Designing an antibody Fv against a DUF465 protein

A phenylalanine at the very end of the chain is the most distinctive residue of this site on a DUF465 domain-containing protein from a Magnetococcales bacterium. All structures and binding outcomes here were computed, and none was measured.

Target: MGINHAVNEELLENNYQYKKLHEEHSAAERALKEESLRPAVDTSKIAQLKRRKLQLADKMKSIDAAF

Starting Fv: VH: EVQLVESGGGLVKPGGSLRLSCAASGFTFSDSRMHWVRQAPGKGLEWVSSINKGGDIAYYADSVKGRFTISRDNSGNSLFLQMNSLRVEDTAVYYCARENRYYRSSGTTTVEINWGQGTLVTVSS VL: QSVLTQTPSASGTPGQRVTISCSGSRSNPGSKVFYWFQQFPGAAPQLLIYRTKPASSGVPARFSGSKSDTSASLAISGLRSEDEAHYYCAAIDFNRFRMVFGGGTKVTVL

The predicted pose of the binder on its target:
């Protein structure tokens, strides 16, 4: 059995909904990194971004499971 | 060695029912997507149905939707096709097919597809 | 419903290159991942090509694939008598998770 990638590359290439979710997840991850590096971190925004990343990852997992 | 053995084919009258089985061995059954593909005598391959690894989501060709039901028993390493309201045009050899995908760290996907030898279903008056 | 159209037959002499085409409808552009299967008489099909490359090390390197937006081709370079078989293209719709086969191409070695 080969190594399973956390992101399903075939879905990323060929499934419109999965691709959009991945783009949103990547954007949330960049926003989280940027806020975490600020001198005065907004902890409420950090929590919000972490929740959004989890929600997006869960939707992507649901599409992967249906496949 | 991957093995898939179909059974349950036979002769049935139009409107009748049959249940096909596929016994799997030589791999972790619950890691694979499973398919039924049929081939009418002298004709090409036709996709019939697919089922996800967990067995909770199924897909059907329009020609069989509402009449056929795919299912799997992961603890018993078995795939099934319940065929109701059979028609003459359902006459075919029915193949069980396994599909496994491996995603390499390089981003390369490897696909394995294995087939059984098929079971003949004949729908005739 | 999606349709894949294949040339019905192709032939060549040993050593020649044979190309088989498979074309889909523009109304279903999401089904761009193509497969090729080989089927000998009386036997089950076997996966030959995934996308553009042999699916496993057991598939001879003389088999290759190519694709464009809605179509795919299978090429057999250095045709051999054991290549005489039916060849089917297939595609998966990764949005609806449905599958479709082409009508098949009979390759004859002269």
């Amino acid at each position: 059995m080969g190594i399973n990638h956390a992101v399903n590359e075939e879905l990323l290439e060929n499934n419109y909904q999965y691709k959009k979710l991945h783009e949103e997840h990547s954007a949330a991850e960049r926003a989280l990194k940027e806020e975490s590096l600020r001198p005065a971190v907004d902890t409420s925004k950090i929590a919000q971004l972490k929740r959004r990343k989890l929600q997006l990852a869960d939707k992507m997992k649901s599409i992967d499971a249906a496949f | 060695e991957v093995q898939l053995v179909e059974s349950g084919g036979g002769l049935v009258k139009p409107g009748g029912s049959l249940r096909l089985s596929c016994a799997a061995s030589g791999f972790t059954f619950s890691d694979s997507r499973m398919h039924w593909v049929r081939q009418a005598p002298g004709k090409g391959l036709e996709w019939v149905s697919s089922i996800n690894k967990g067995g909770d989501i199924a897909y059907y060709a329009d020609s069989v939707k509402g009449r056929f039901t795919i299912s799997r028993d992961n603890s018993g390493n078995s795939l099934f096709l319940q065929m109701n309201s059979l028609r003459v045009e359902d006459t075919a050899v029915y193949y069980c097919a396994r599909e496994n995908r491996y995603y390499r760290s390089s981003g390369t996907t490897t696909v394995e597809i294995n087939w059984g030898q098929g079971t003949l279903v004949t729908v005739s008056s | 419903q999606s349709v894949l159209t294949q040339t019905p037959s192709a032939s060549g002499t040993p050593g020649q290159r044979v190309t088989i085409s498979c074309s889909g409808s523009r109304s279903n552009p999401g089904s761009k991942v193509f497969y090729w299967f080989q089927q000998f008489p009386g036997a089950a099909p076997q996966l030959l090509i995934y996308r553009t490359k042999p699916a496993s090390s057991g598939v001879p390197a003389r088999f290759s694939g190519s694709k464009s937006d809605t179509s795919a081709s299978l090429a057999i370079s250095g045709l051999r008598s054991e290549d005489e078989a039916h060849y089917y293209c297939a595609a998966i719709d990764f949005n609806r998770f449905r599958m479709v086969f082409g009508g098949g191409t009979k390759v004859t070695v002269l």

Numbering runs sequentially along each chain, and binder residues are marked VH or VL. The site joined the target's tail, I63 to F67, with the stretch from V7 to Q17, which includes three glutamates.

In the first round, the VH Y103Q/VL K32L variant showed better predicted binding. In CDR-H3, VH Y103 had hydrogen-bonded to and rested against target N8. The glutamine instead bonded to the backbone of target V7 and E9 and lay against E9, as suits a flexible amide. VH R101 stopped packing against target E10, and VL 32 made no steady contact as either residue. The new bonds were a plausible cause, though neither replacement was tested alone. Both entered the running best.

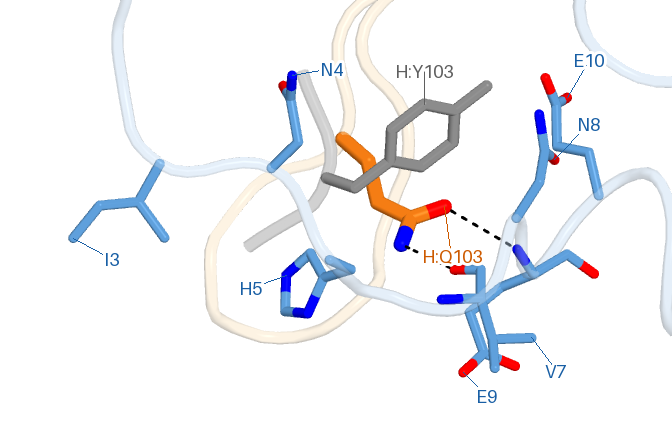
VH Y103Q near target V7, N8 and E9, with the old side chain gray, the new one orange and target residues blue. In every panel, a dashed line is a polar contact in that particular model; a bond that most other predictions lack is treated as absent in the text.

With VL F97I, the binder appeared in the model to bind much less tightly. This CDR-L3 phenylalanine had nestled against target L11, A66 and F67, and the variant could not be placed reliably. Isoleucine was probably too small to span that hydrophobic patch.

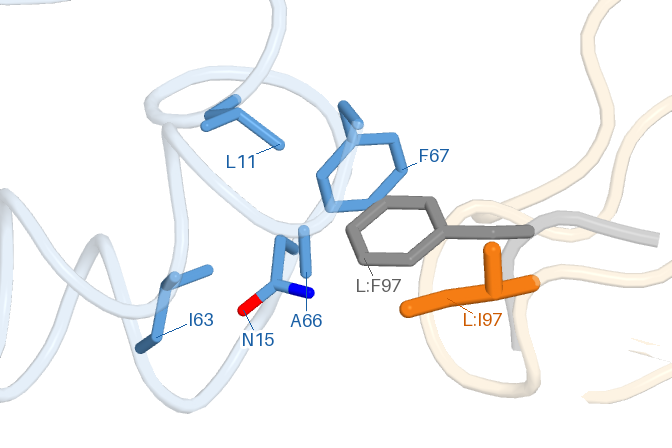
VL F97I near target L11, A66 and F67.

In the VH T110D variant, the predicted bond with the target was stronger than in the running best. Neither threonine nor aspartate at this CDR-H3 position touched the target steadily, so contacts did not explain the gain. The replacement was kept.

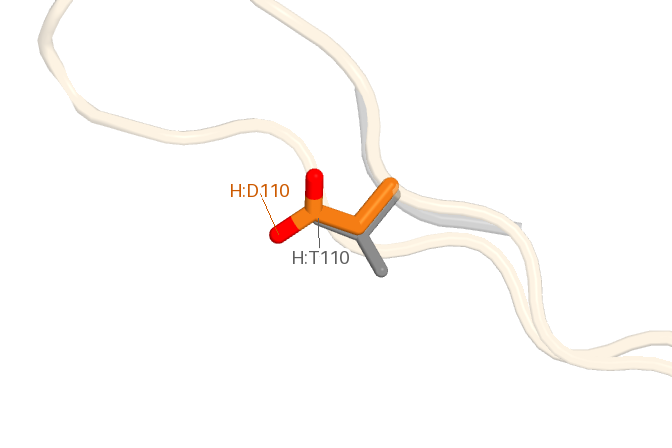
VH T110D, with no target residue close enough to draw.

Our model suggested that VH Q103R/VL S31I greatly hindered recognition of the target. The arginine kept the backbone bond to target V7 but lost both contacts with E9. In CDR-L1, VL S31 had grazed target N14, whereas isoleucine leaned on Y16. Losing the E9 contacts may have outweighed that new packing, but the two effects were not separated.

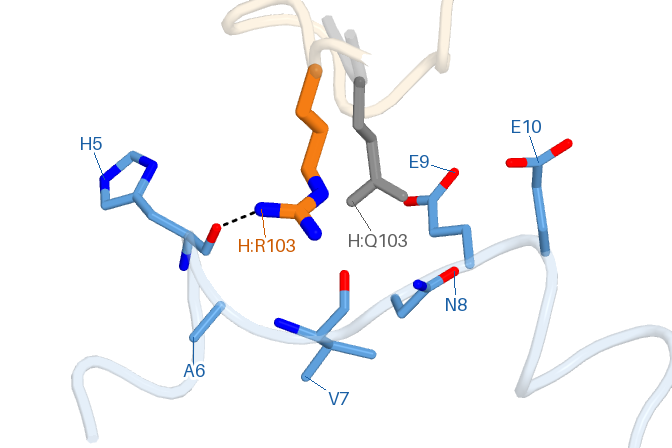
VH Q103R near target V7, N8 and E9.

The predicted interaction between the target and the VH T109I/VL F94N variant suffered badly. VH T109 had rested against target E10. In CDR-L3, VL F94 had contacted target E10, L11, N14 and F67 while its backbone bonded to N15. No dependable binding geometry emerged. Asparagine would cover far less surface than the ring, though the isoleucine may also have mattered.

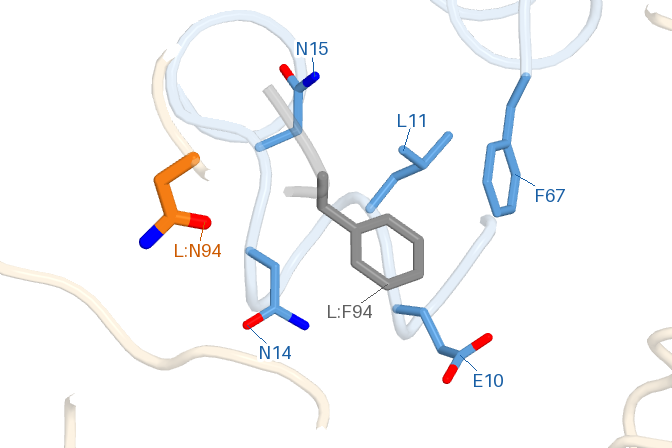
VL F94N laid onto the earlier design's pose, near target E10, L11, N14 and F67.

The VH N52L/VL F94W variant showed far poorer predicted binding, and its placement was uncertain. In CDR-H2, VH N52 had hydrogen-bonded to the backbone of target A65, which a leucine side chain cannot do. Tryptophan may also have crowded the space around VL 94.

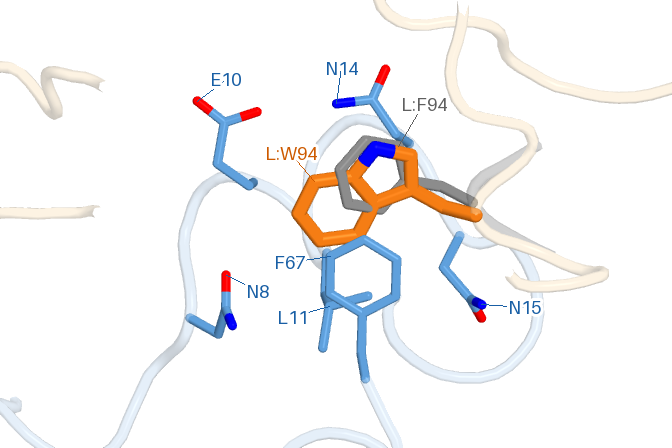
VL F94W near target E10, L11, N14 and F67.

With VH N52M, the binder appeared to bind much less tightly in the model, which again found no convincing arrangement. This single replacement showed that the position mattered in its own right, probably because methionine could not reproduce the bond to target A65.

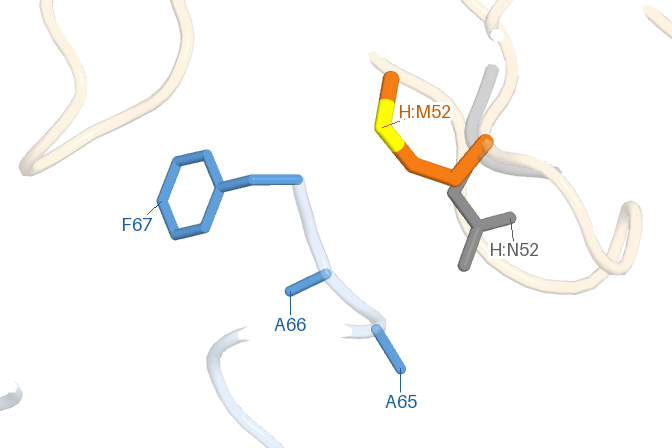
VH N52M near target A65, A66 and F67.

In the VL V33R variant, the computed bond with the target was far weaker than in the running best. The CDR-L1 valine had only brushed target N14, and arginine formed a salt bridge with E13. Meanwhile VH Q103 lost its contacts with target V7 and E9. The attractive charge pair seemed to come at the expense of a more valuable contact elsewhere.

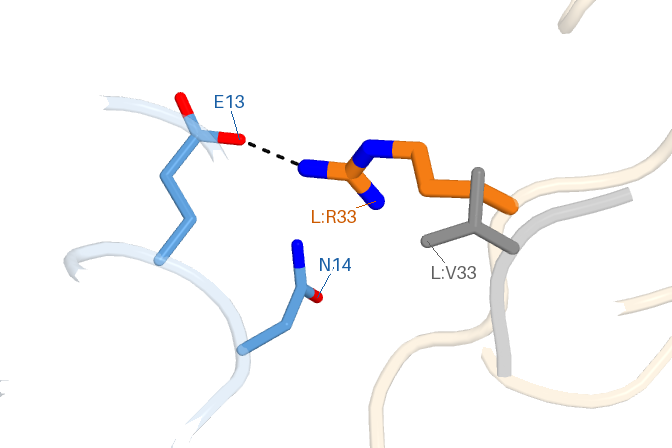
VL V33R near target E13 and N14.

Our model suggested that VH R33Y/VL F94Y severely hindered recognition. VH R33, in CDR-H1, had lain against target F67, which VL F94 also touched. With both neighbours of that ring changed, the complex could not be modelled with confidence, and neither tyrosine could be singled out.

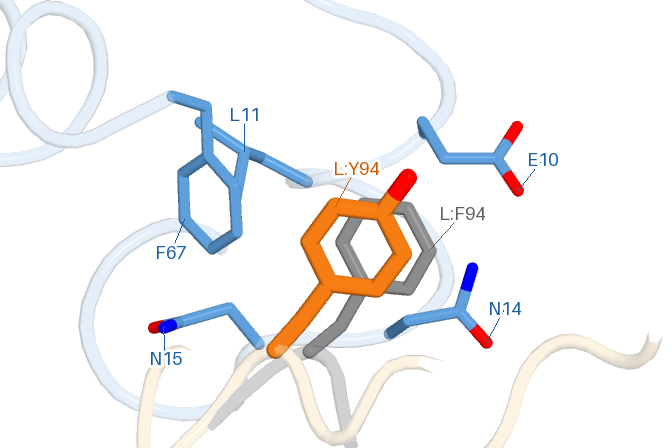
VL F94Y near target E10, L11, N14 and F67.

The interaction between the target and the VH I57V/VL I92T variant was predicted to benefit. In CDR-H2, valine preserved the isoleucine's contact with target A66. In CDR-L3, threonine only skimmed target F67, where isoleucine had packed against it. VL F97 now also reached target I63, while VL N95 stopped packing against Y16. The smaller side chains may together have let the target's tail settle more snugly. Both were carried forward.

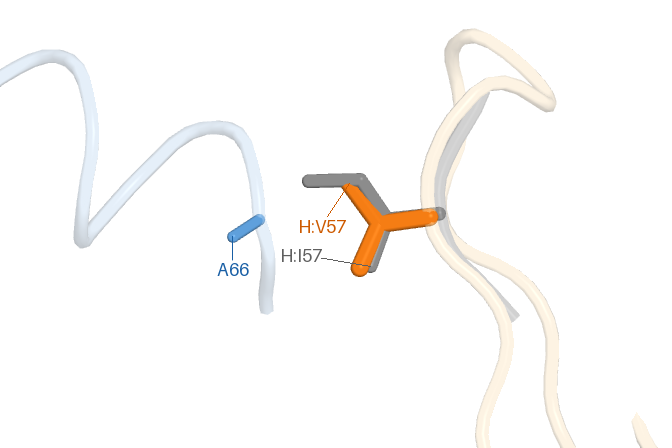
VH I57V beside target A66.

The VH N52Q/VL V33I variant showed much poorer predicted binding, with no trustworthy placement. By now VH N52 touched target A66 as well as bonding to A65, while VL V33 grazed target E10 and N14. Glutamine retains the amide but is one carbon longer, so reach may matter here, although the bulkier isoleucine could share the blame.

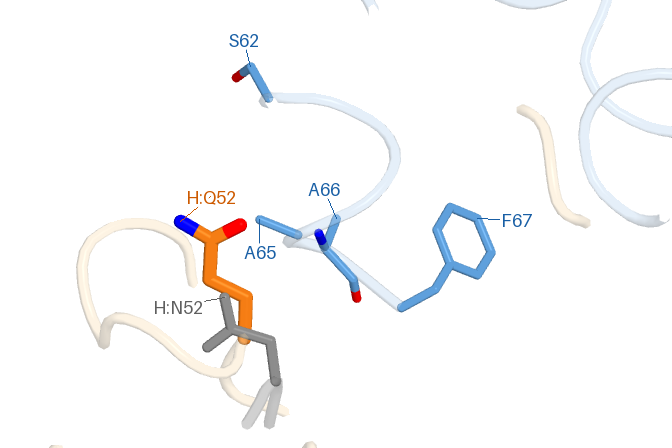
VH N52Q near target A65, A66 and F67.

With VH R33F/VL Y50L, the binder appeared in the model to bind far less tightly, and its position was unresolved. In the running best, VH R33 both lay against target F67 and bonded to its backbone, and the framework residue VL Y50 bonded to target E10. Neither new side chain could form a hydrogen bond, a possible reason for the loss.

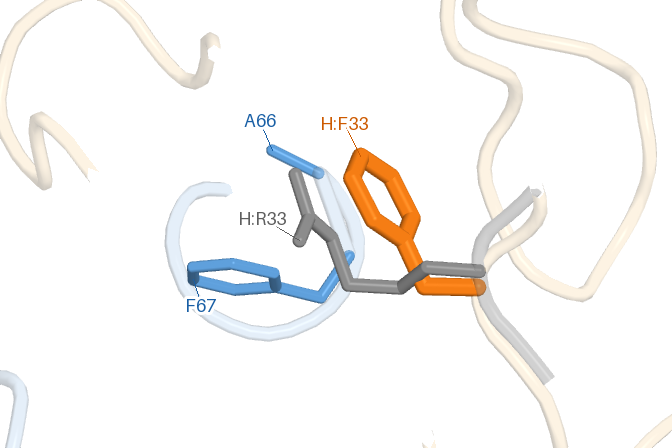
VH R33F near target A66 and F67.

In the VL Y50K variant, the predicted bond with the target was weaker than in the running best. Despite its complementary charge, lysine lost the tyrosine's hold on target E10 and found no steady partner. The salt bridge from VL R51 to target E13 and the bond from VH Q103 to target E9 also disappeared, although VL T92 gained packing against F67. The ring may have helped to position its neighbours.

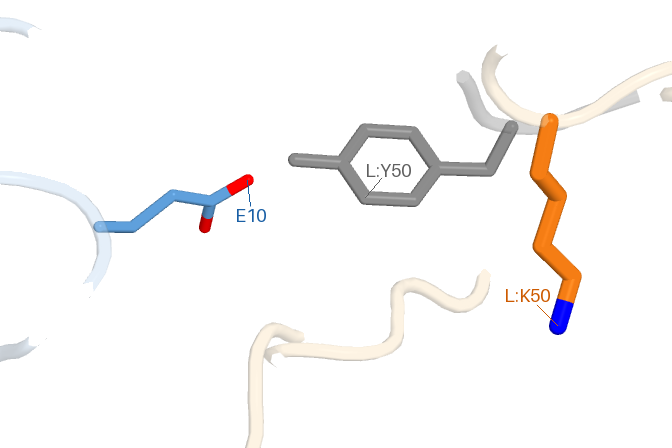
VL Y50K near target E10.

Our model suggested that VL S31G/Y50F had little effect on recognition. Glycine, like serine, only brushed target N14. Phenylalanine gave up the hydrogen bond to target E10, while VL N95 regained contact with Y16. The ring at VL 50 therefore seemed more important than its hydroxyl, unless the glycine had compensated. The running best was unchanged.

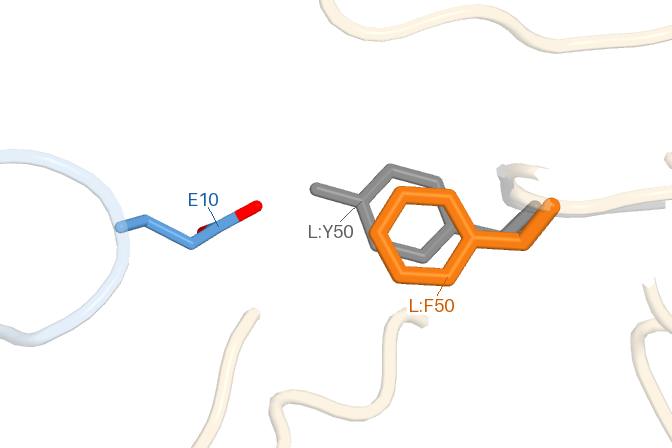
VL Y50F near target E10.

The predicted interaction between the target and the VH N52K/T109S variant suffered greatly, and no reliable complex was obtained. Lysine was probably too long to reproduce the asparagine's fit against target A65 and A66. Serine also lacked the methyl group of the threonine that had rested against target E10.

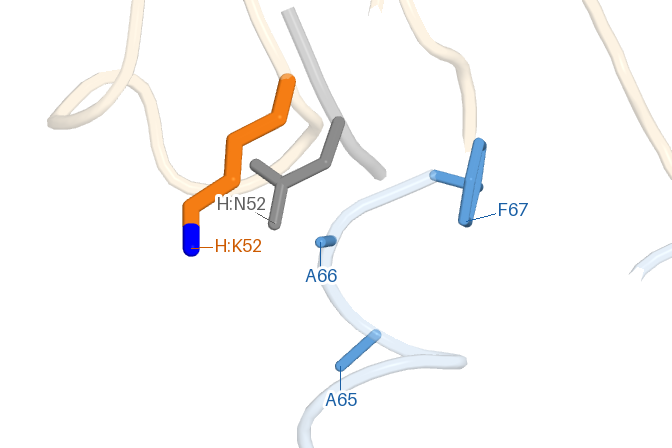
VH N52K near target A65, A66 and F67.

The VL F97I variant, now built on the newer running best, again showed far poorer predicted binding. Phenylalanine had touched target L11, I63, A66 and F67, but isoleucine reached only F67. VH R33 also lost its bond to that residue and VH R101 its packing against it, although VL N95 regained target Y16. The large ring apparently helped hold the whole tail in place.

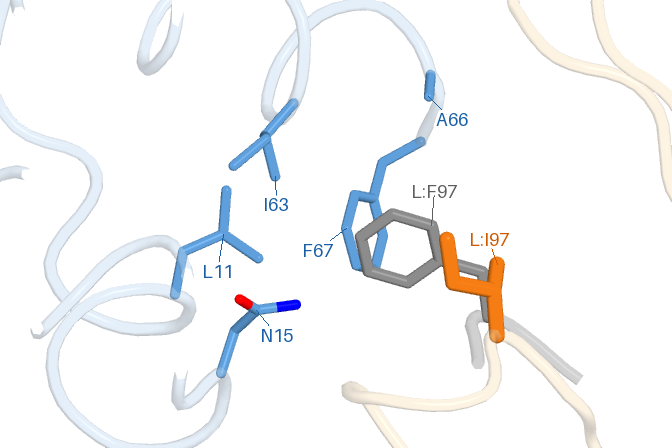
VL F97I near target L11, I63, A66 and F67.

With VL F94Y, the binder appeared in the model to bind less tightly. Tyrosine kept every contact of the phenylalanine and added a hydrogen bond to target E10, so the contacts did not explain the decline. One possibility is that shielding the hydroxyl from water cost more than the bond returned.

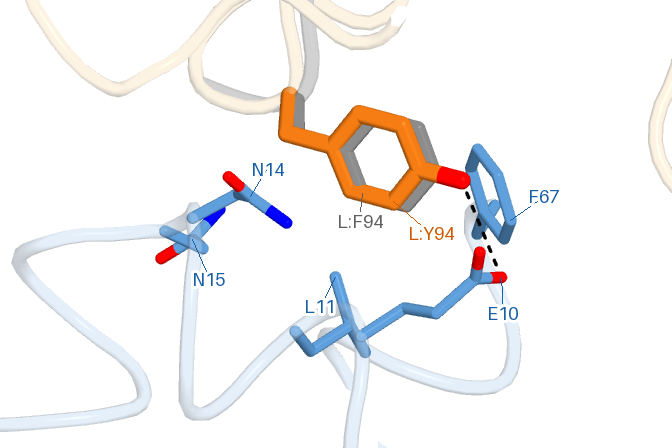
VL F94Y near target E10, L11, N14 and F67.

The best design overall came from round ten and carried VH I57V/Y103Q/T110D and VL K32L/I92T. It was predicted to bind far better than the starting Fv, with a confidently modelled interface.

Final Fv: VH: EVQLVESGGGLVKPGGSLRLSCAASGFTFSDSRMHWVRQAPGKGLEWVSSINKGGDVAYYADSVKGRFTISRDNSGNSLFLQMNSLRVEDTAVYYCARENRYQRSSGTTDVEINWGQGTLVTVSS VL: QSVLTQTPSASGTPGQRVTISCSGSRSNPGSLVFYWFQQFPGAAPQLLIYRTKPASSGVPARFSGSKSDTSASLAISGLRSEDEAHYYCAATDFNRFRMVFGGGTKVTVL

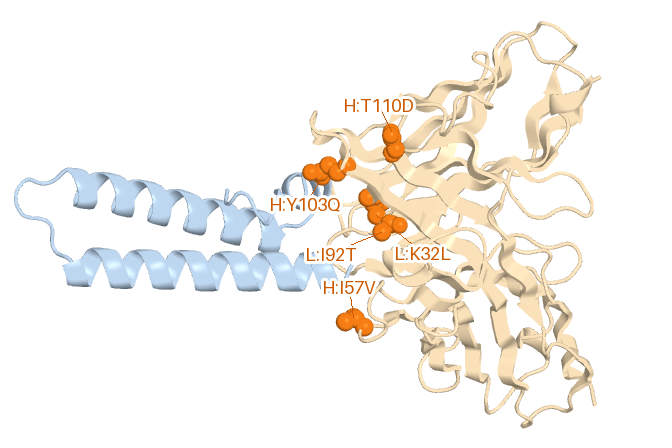
The final complex, with the target pale blue, the binder pale orange and the side chains changed from the start as orange spheres.

For this target, the predictions favored phenylalanines at VL 94 and VL 97, covering the hydrophobic patch around target L11 and F67. They also favored hydrogen bonds to the target's backbone: VH N52 to A65, VH R33 to F67, and VH Q103 to V7 and E9. VH Y59 and VL N95 made similar bonds but were never varied, and neither were VH R101 and VL R51, which paired with the target's glutamates.

Around this core, the predictions favored an aromatic ring at VL 50, aspartate at VH 110 and, as a pair, smaller residues at VH 57 and VL 92. They argued against shrinking VL F97, replacing VH N52 or adding a hydroxyl to VL F94. They also disfavored new positive charges at VL 33 and VL 50, which disturbed existing bonds despite the acidic surface nearby.